# Sequence changes in a nanobody against a NifU family protein

The target is a NifU family protein from a Deltaproteobacteria bacterium.

Target sequence: MEAVQEILDDMVRPALQGDGGDITLLRIEGPDVYVRLVGACSTCPSSIMTMKMGVEALLREEFPQMRELIQVD

Starting nanobody: QVQLVESGGGLVQAGGSLRLSCAASGFTFSEFTSYWYRQAPGKEREWVAAISSRGGRTRYADSVKGRFTISRDNAKNTVYLQMNSLKPEDTAVYYCNVKYMESPRLILRYWGQGTQVTVSA

This is the structural model for those sequences.
């Protein structure tokens, strides 16, 4: 939990906030990480999916035991 | 031209100390999170320490906590690893790594060439 939050705060949130989005860590259940992703770019219709895929790739690199990043509305 | 150059490795007796340096050039070092990794012969590369881009947050592998200290000087484009109370199991090639998420689609990663650390019993 704490290590995932630190990676999100240090590397991910600055990148997302620069584009008008954000990410919130909701919980970790076993190998799965639950987040809320917010995109603000109306000209980027796939922005949430792109953000999820990019964040998931980084988190898997940092935490190889992670199975899935799950977006929750 | 992006470059990371490690230095400070060498041979040291158990209980000794070494300070590794990683000098960066060709990119905006102050925006990157910096890492030290190591790889012993026949083993997979393992993470050792990390420091946030501005230096306010550090993380360590359990095997090195209390013995190693990561730090950075953004004015000199350099990240350091102070290694104290060295043990033979710390013997490895130590690698400097930096990462920056430019966008969700683009994560920049640069690696140095490594510096050998050998700790004799």

Every structure, contact and binding effect described here is computed, and none has been measured in a laboratory. Residues are numbered sequentially along each chain.

1. What happens when the parent sequence takes tryptophan in place of Arg59, lysine in place of Tyr100 and phenylalanine in place of Met101? In CDR2, Arg59 packs against target Glu6 and Ile7 and forms salt bridges with target Glu6 and Glu62. In CDR3, Tyr100 only grazes target Met11, while Met101 packs against target Val12, Ala15 and Leu58. The trio is predicted to impair binding greatly, and the parent sequence stays. The model finds no reliable placement for the variant, so there are no new contacts to read. One likely factor is that tryptophan has no positive charge to offer the two glutamates, though the three replacements cannot be separated.

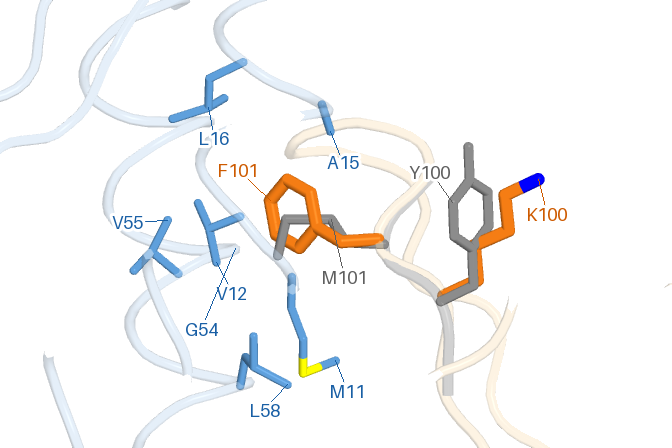
Phenylalanine in place of Met101 and lysine in place of Tyr100, with the old side chains gray, the new ones orange and target Met11, Val12, Ala15, Leu16, Gly54, Val55 and Leu58 blue. Here and below, any dashes link polar atoms that lie close in one sampled model; the text follows the consensus of the predictions, so the two can differ.

2. How does the parent sequence respond to phenylalanine in place of Tyr35 and asparagine in place of Arg59? Tyr35, in CDR1, packs against target Glu62 and hydrogen-bonds to it; Arg59 bridges target Glu6 and Glu62. The answer is a large predicted loss, so neither replacement is kept. Again no trustworthy pose emerges. Both changes strip away a group suited to an acidic partner, a hydroxyl in one case and a positive charge in the other, which may be why the pair fails.

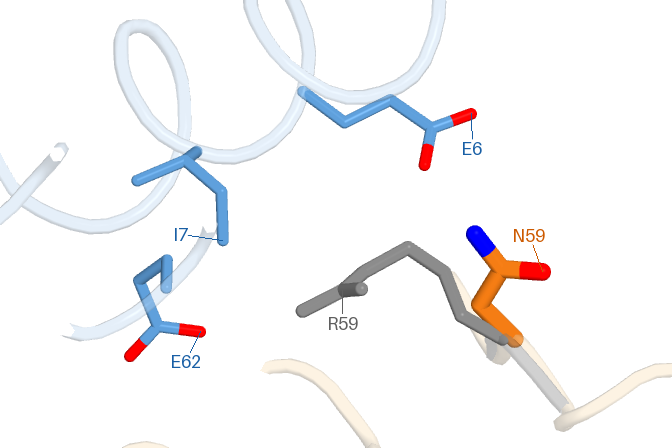
Asparagine in place of Arg59, laid onto the earlier design's pose, with target Glu6, Ile7 and Glu62.

3. Can the parent sequence accept aspartate in place of Ser52, phenylalanine in place of Met101 and tyrosine in place of Arg109? Ser52, in CDR2, lies at the edge of target Asp10. Met101 sits among target Val12, Ala15 and Leu58, and Arg109, in CDR3, packs against target Glu61 and forms a salt bridge with it. Together the replacements are predicted to be strongly deleterious, and the parent sequence is unchanged. The variant has no dependable modelled interface. Tyrosine cannot replace the charge that Arg109 presents to Glu61, a plausible contributor among three.

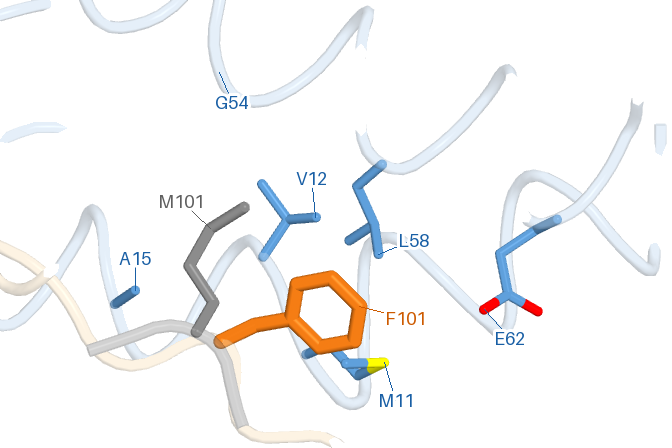
Phenylalanine in place of Met101, laid onto the earlier design's pose, with target Met11, Val12, Ala15, Gly54, Leu58 and Glu62.

4. What do threonine in place of Ser52, arginine in place of Gly55 and alanine in place of Pro104 do? Ser52 makes only marginal contact with target Asp10, Gly55 in CDR2 has no steady contact, and Pro104 in CDR3 packs against target Leu16 and Met51. This set is predicted to improve binding clearly, and all three replacements enter the parent sequence. Thr52 now packs against target Asp10, Arg55 forms a salt bridge with target Asp9, and Ala104 rests on target Thr50 and Met51. The binder's unchanged Arg54 also gains a backbone hydrogen bond to target Asp10 and packs against it and target Pro14. The added positive charge facing an acidic patch probably helps, but the gain belongs to the set.

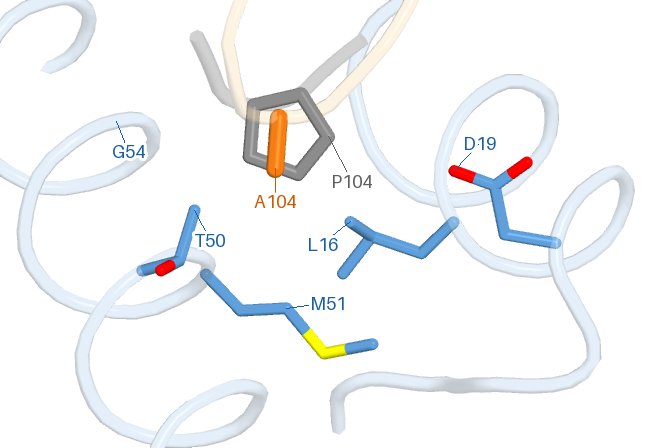
Alanine in place of Pro104, with target Leu16, Asp19, Thr50, Met51 and Gly54.

5. Starting from that improved parent sequence, what follows from phenylalanine in place of Tyr35 and valine in place of Ile107? Tyr35 still packs against and hydrogen-bonds to target Glu62, and Ile107, in CDR3, packs against target Leu58. Binding is predicted to suffer a large loss, and the pair is dropped. The model cannot place the variant with confidence. Phenylalanine lacks the hydroxyl needed to keep a hydrogen bond with Glu62, which may matter more than the modest trimming of Ile107, although the trial does not separate them.

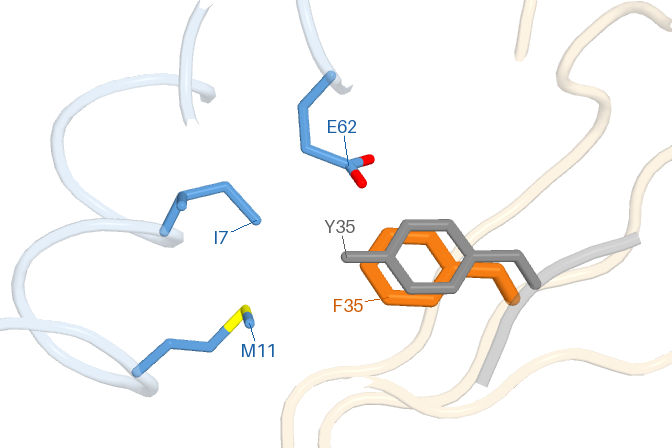
Phenylalanine in place of Tyr35, with target Ile7, Met11 and Glu62.

6. Would tyrosine in place of Arg55 and glutamate in place of Ala104 help or hurt? Arg55 holds a salt bridge with target Asp9, and Ala104 packs against target Thr50 and Met51. The result is a clear predicted loss, less severe than a collapse of the interface, and the parent sequence stands. Tyr55 makes a backbone hydrogen bond to target Asp10, and Thr52 gains a hydrogen bond to the same residue, while Thr33 loses its own. Glu104 touches target Leu16, Thr50 and Met51 but comes close to target Asp19. That repulsion between like charges, together with the lost salt bridge, may explain the decline.

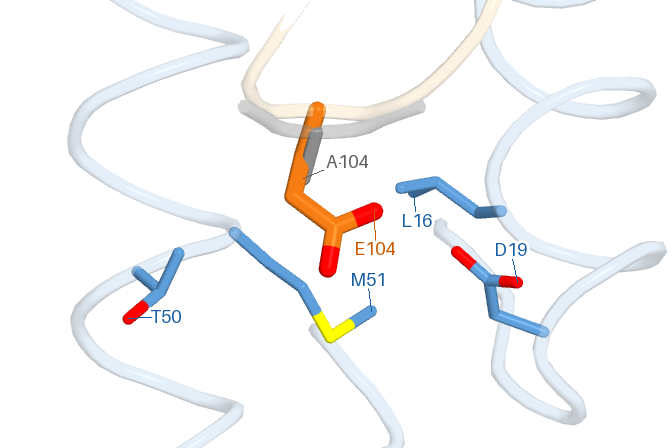
Glutamate in place of Ala104, with target Leu16, Asp19, Thr50 and Met51.

7. What is the effect of histidine in place of Tyr35 and aspartate in place of Gly56? Tyr35 packs against target Glu62 and hydrogen-bonds to it; Gly56, in CDR2, has no steady target contact. The pair is predicted to be beneficial, by a clear margin, and joins the parent sequence. His35 preserves both contacts with Glu62, Asp56 still touches nothing steadily, and the side chain of Arg59 gains a hydrogen bond to the backbone of Glu62. Histidine is aromatic and polar, so it can plausibly stand in for tyrosine here, but the contacts do not show how much Asp56 contributes.

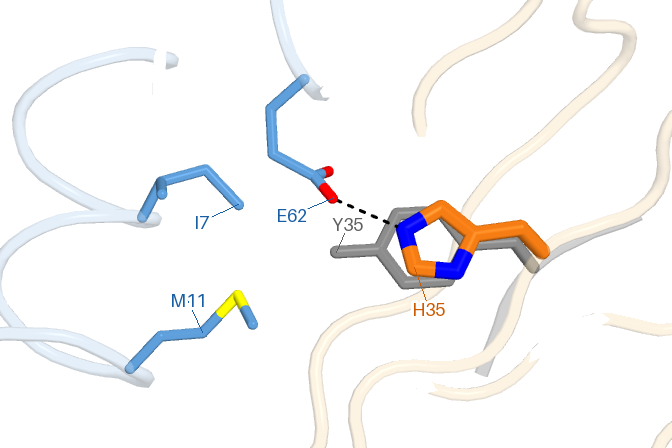
Histidine in place of Tyr35, with target Ile7, Met11 and Glu62.

8. Does the new parent sequence tolerate isoleucine in place of His35 and aspartate in place of Thr52? His35 hydrogen-bonds to target Glu62 and packs against it, and Thr52 packs against target Asp10. The two are predicted to impair binding greatly and are not carried forward. No credible pose is available. Isoleucine cannot hydrogen-bond through its side chain, and Asp52 would bring a negative charge towards Asp10; either or both could be responsible.

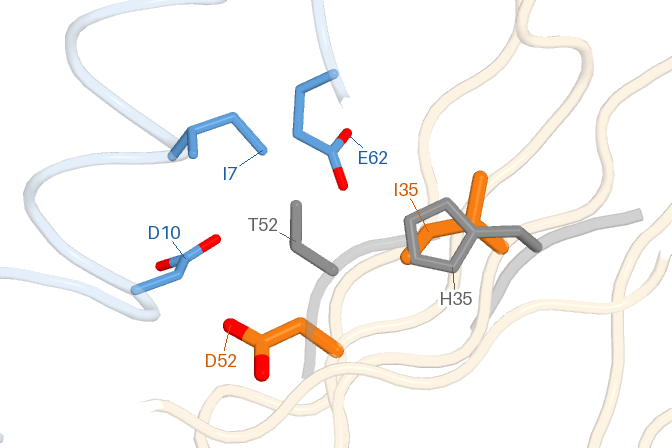
Aspartate in place of Thr52 and isoleucine in place of His35, with target Ile7, Asp10 and Glu62.

9. How does histidine in place of Arg57 fare alongside arginine in place of Lys99? In CDR2, Arg57 packs against target Glu6 and forms a salt bridge with it. In CDR3, Lys99 packs against target Glu61 and pairs with both Glu61 and Glu62. A clear loss is predicted, and the parent sequence remains. Arg99 keeps those salt bridges and adds a side-chain hydrogen bond to the backbone of Glu61, and Arg55 now pairs with target Asp9. His57, however, packs only against target Ala3. The missing charge pair with Glu6 is the likeliest cost, since histidine is mostly neutral at ordinary pH.

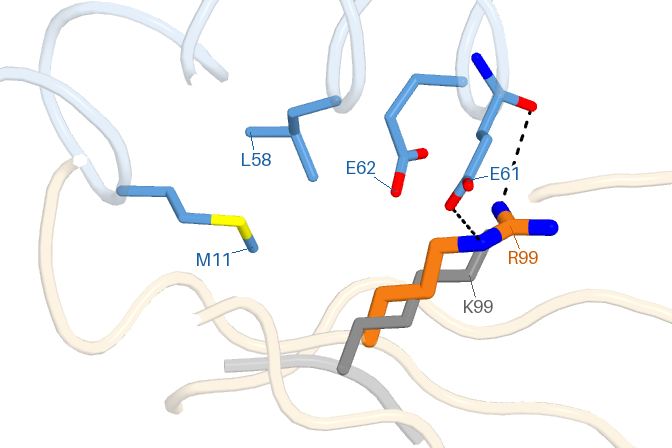
Arginine in place of Lys99, with target Met11, Leu58, Glu61 and Glu62.

10. What if glutamine replaces Arg59, arginine replaces Met101 and lysine replaces Arg105? Arg59 forms a salt bridge with target Glu62, hydrogen-bonds to its backbone and packs against target Phe63. Met101 packs against target Val12, Ala15, Val55 and Leu58, and Arg105, in CDR3, packs against target Thr50. The combination is predicted to be severely deleterious, leaving the parent sequence as it was. The variant yields no interface worth interpreting. Placing a charged arginine among those mostly greasy neighbours of Met101 is a probable problem, though perhaps not the only one.

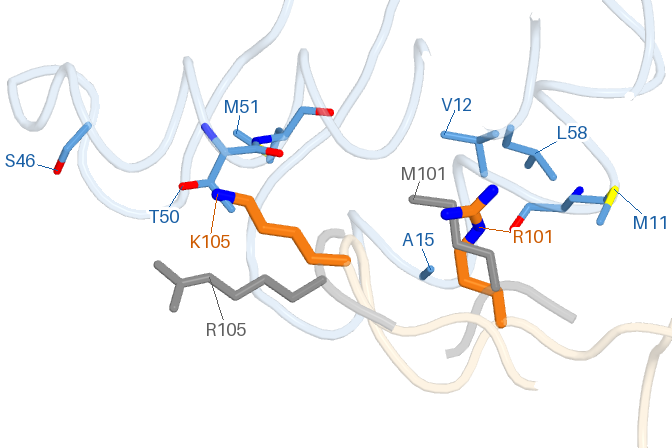
Arginine in place of Met101 and lysine in place of Arg105, laid onto the earlier design's pose, with target Met11, Val12, Ala15, Ser46, Thr50, Met51 and Leu58.

11. What changes with aspartate in place of Ser53 and lysine in place of Arg55? Ser53, in CDR2, hydrogen-bonds to target Asp10 through both backbone and side chain, and Arg55 packs against target Glu6 and pairs with its charge. A clear gain is predicted, and both replacements enter the parent sequence. Asp53 has no steady contact. Lys55 still packs against Glu6 but now forms its salt bridge with Asp10, and Arg59 packs against target Glu62. Arg54 no longer packs against Asp10, while the binder's Glu31 does, despite its like charge. Lysine keeps the positive charge this acidic patch favors; why losing Ser53's bonds is tolerated is not evident.

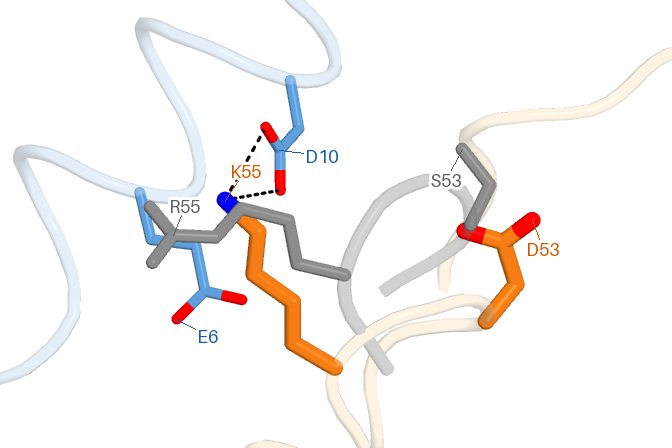
Lysine in place of Arg55 and aspartate in place of Ser53, with target Glu6 and Asp10.

12. Can arginine return in place of Lys55 while tyrosine takes the place of Arg57? Lys55 packs against target Glu6 and pairs with target Asp10; Arg57 packs against target Ala3 and Glu6 and forms a salt bridge with Glu6. The prediction is a large loss, so the parent sequence is retained. The variant's pose is too uncertain to read. Since arginine keeps the charge at position 55, the charge lost at position 57 is the more likely trouble.

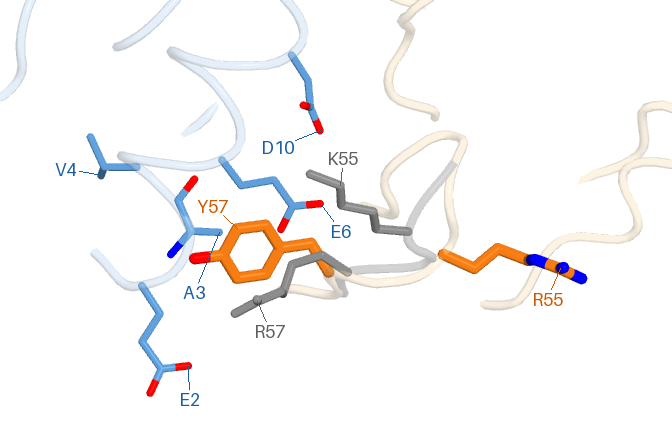
Tyrosine in place of Arg57 and arginine in place of Lys55, laid onto the earlier design's pose, with target Glu2, Ala3, Val4, Glu6 and Asp10.

13. Are leucine in place of Met101 and glycine in place of Arg109 acceptable? Met101 now packs against target Val12, Ala15, Gly54, Val55 and Leu58, and Arg109 packs against and pairs with target Glu61. Together they are predicted to impair binding greatly, and the parent sequence is kept. No firm contacts can be assigned. Glycine has no side chain with which to reach Glu61, a likely part of the loss; whether leucine alone would be tolerated stays open.

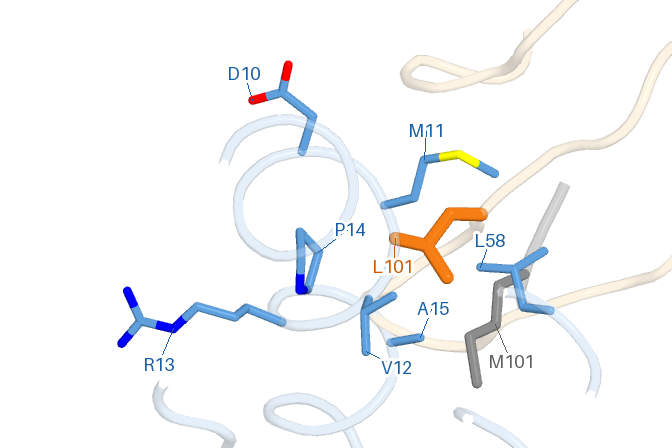
Leucine in place of Met101, laid onto the earlier design's pose, with target Asp10, Met11, Val12, Arg13, Pro14, Ala15 and Leu58.

14. What do lysine in place of Thr52, lysine in place of Arg59 and leucine in place of Tyr100 bring? Thr52 lightly touches target Glu6 and Ile7, and Tyr100 does the same with target Met11. Arg59 pairs with target Glu62, hydrogen-bonds to its backbone and packs against it and Phe63. The outcome is a severe predicted loss, and the parent sequence does not change. The model offers no settled pose. Lys59 would retain the positive charge, so loss of charge cannot be the explanation, and the contacts do not reveal which replacement does the damage.

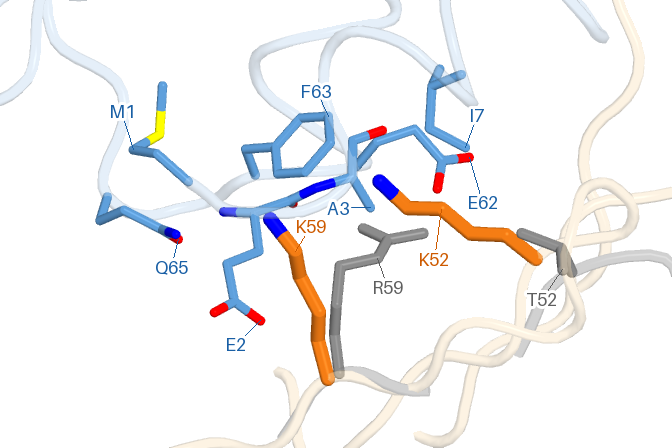
Lysine in place of Arg59 and lysine in place of Thr52, laid onto the earlier design's pose, with target Met1, Glu2, Ala3, Ile7, Glu62, Phe63 and Gln65.

15. Do glycine in place of Glu102 and leucine in place of Ser103 matter, given how little these CDR3 residues touch? Glu102 only skims target Ala15, and Ser103 skims target Ala15 and Asp19. They are predicted to be strongly deleterious as a pair, and the parent sequence holds. No reliable contacts remain to compare. The slight contacts of the old residues do not account for so large an effect; an altered loop shape is possible, but unproven.

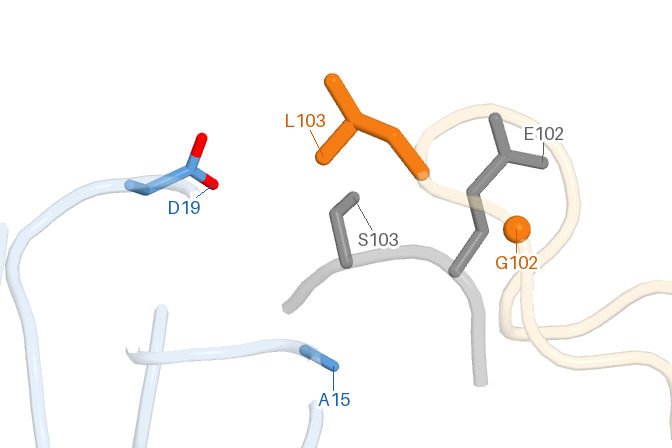
Leucine in place of Ser103 and glycine in place of Glu102, laid onto the earlier design's pose, with target Ala15 and Asp19.

16. How well do lysine in place of His35 and histidine in place of Arg109 serve? His35 packs against and hydrogen-bonds to target Glu62, and Arg109 forms its salt bridge with target Glu61. Binding is predicted to fall sharply, and both replacements are set aside. The modelled placement is unreliable. Histidine at position 109 would usually be neutral and so pair less well with Glu61; the part played by Lys35 is unclear, because its charge might have been expected to suit Glu62.

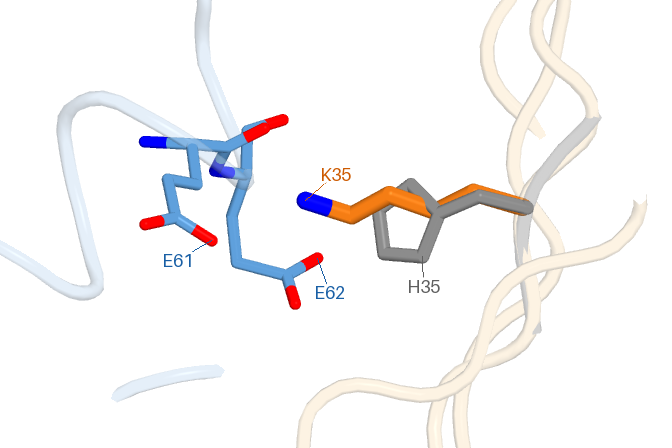
Lysine in place of His35, laid onto the earlier design's pose, with target Glu61 and Glu62.

17. What results from leucine in place of Glu31 and tyrosine in place of Arg57? Glu31, in CDR1, packs against target Asp10 although both are negative, and Arg57 packs against target Ala3 and Glu6 and pairs with Glu6. The pair brings a large predicted loss, and the parent sequence is not altered. No confident interface is modelled. Removing the like charge at position 31 does not rescue the variant, and the lost positive charge at position 57 is a likely reason.

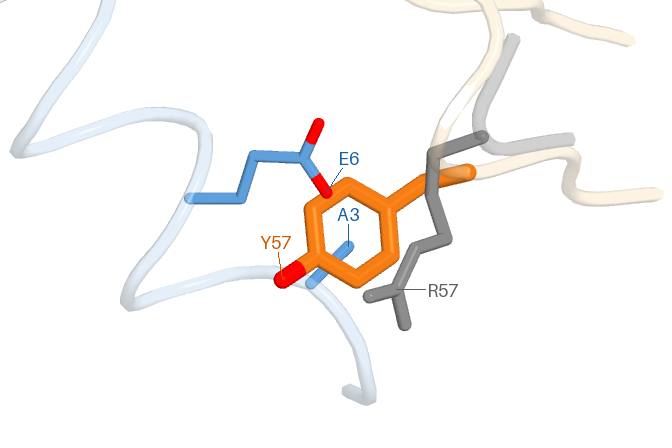
Tyrosine in place of Arg57, laid onto the earlier design's pose, with target Ala3 and Glu6.

18. Finally for position 31, what of serine in place of Glu31, joined by leucine in place of His35 and aspartate in place of Lys55? Glu31 packs against target Asp10, His35 hydrogen-bonds to target Glu62, and Lys55 packs against target Glu6 and pairs with Asp10. The three are predicted to be severely deleterious, and the parent sequence stays in place. The variant has no pose that can be trusted. Aspartate at position 55 would set a negative charge against Glu6 and Asp10, a probable cause, though not an isolated one.

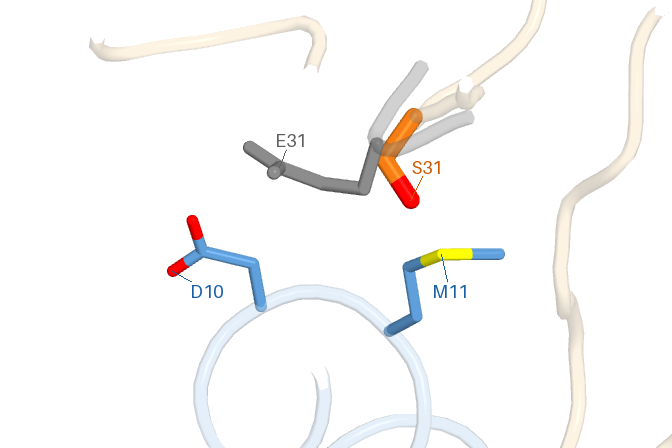
Serine in place of Glu31, laid onto the earlier design's pose, with target Asp10 and Met11.

The best design overall is the parent sequence formed in trial 11. It is predicted to bind far better than the starting nanobody, and it differs by histidine at 35, threonine at 52, aspartate at 53 and 56, lysine at 55 and alanine at 104.

Final design: QVQLVESGGGLVQAGGSLRLSCAASGFTFSEFTSHWYRQAPGKEREWVAAITDRKDRTRYADSVKGRFTISRDNAKNTVYLQMNSLKPEDTAVYYCNVKYMESARLILRYWGQGTQVTVSA

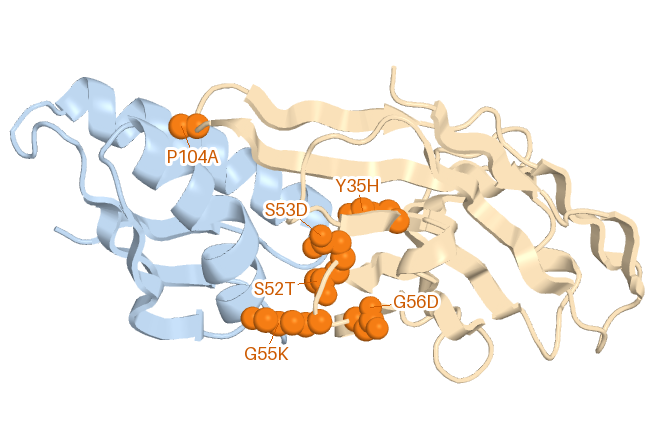
The whole final complex, with the target pale blue, the binder pale orange and the side chains that differ from the start shown as orange spheres.

What does this target want from a binder? The predictions favor positive side chains facing its acidic residues: lysine at 55 for Glu6 and Asp10, arginine at 57 for Glu6, arginine at 59 for Glu62, and lysine at 99 and arginine at 109 for Glu61. No replacement tried at 57, 59 or 109 is kept, though each was tested alongside others. Even lysine fails at 59 in its one combination, so charge alone may not suffice there. Position 35 favors an aromatic residue that can hydrogen-bond to Glu62: tyrosine works and histidine is kept, while phenylalanine, isoleucine, leucine and lysine all appear in losing sets. Position 101 favors methionine among Val12, Ala15 and Leu58; phenylalanine, leucine and arginine all accompany large losses. Small alanine suits position 104, near Thr50 and Met51, better than glutamate appears to. The predictions advise against negative charge at 52, 55 or 104, yet aspartate at 53 and 56 sits within improving pairs, so the warning applies to particular positions rather than to the whole loop. Glu102 and Ser103 are best left alone together, even though their contacts do not explain why.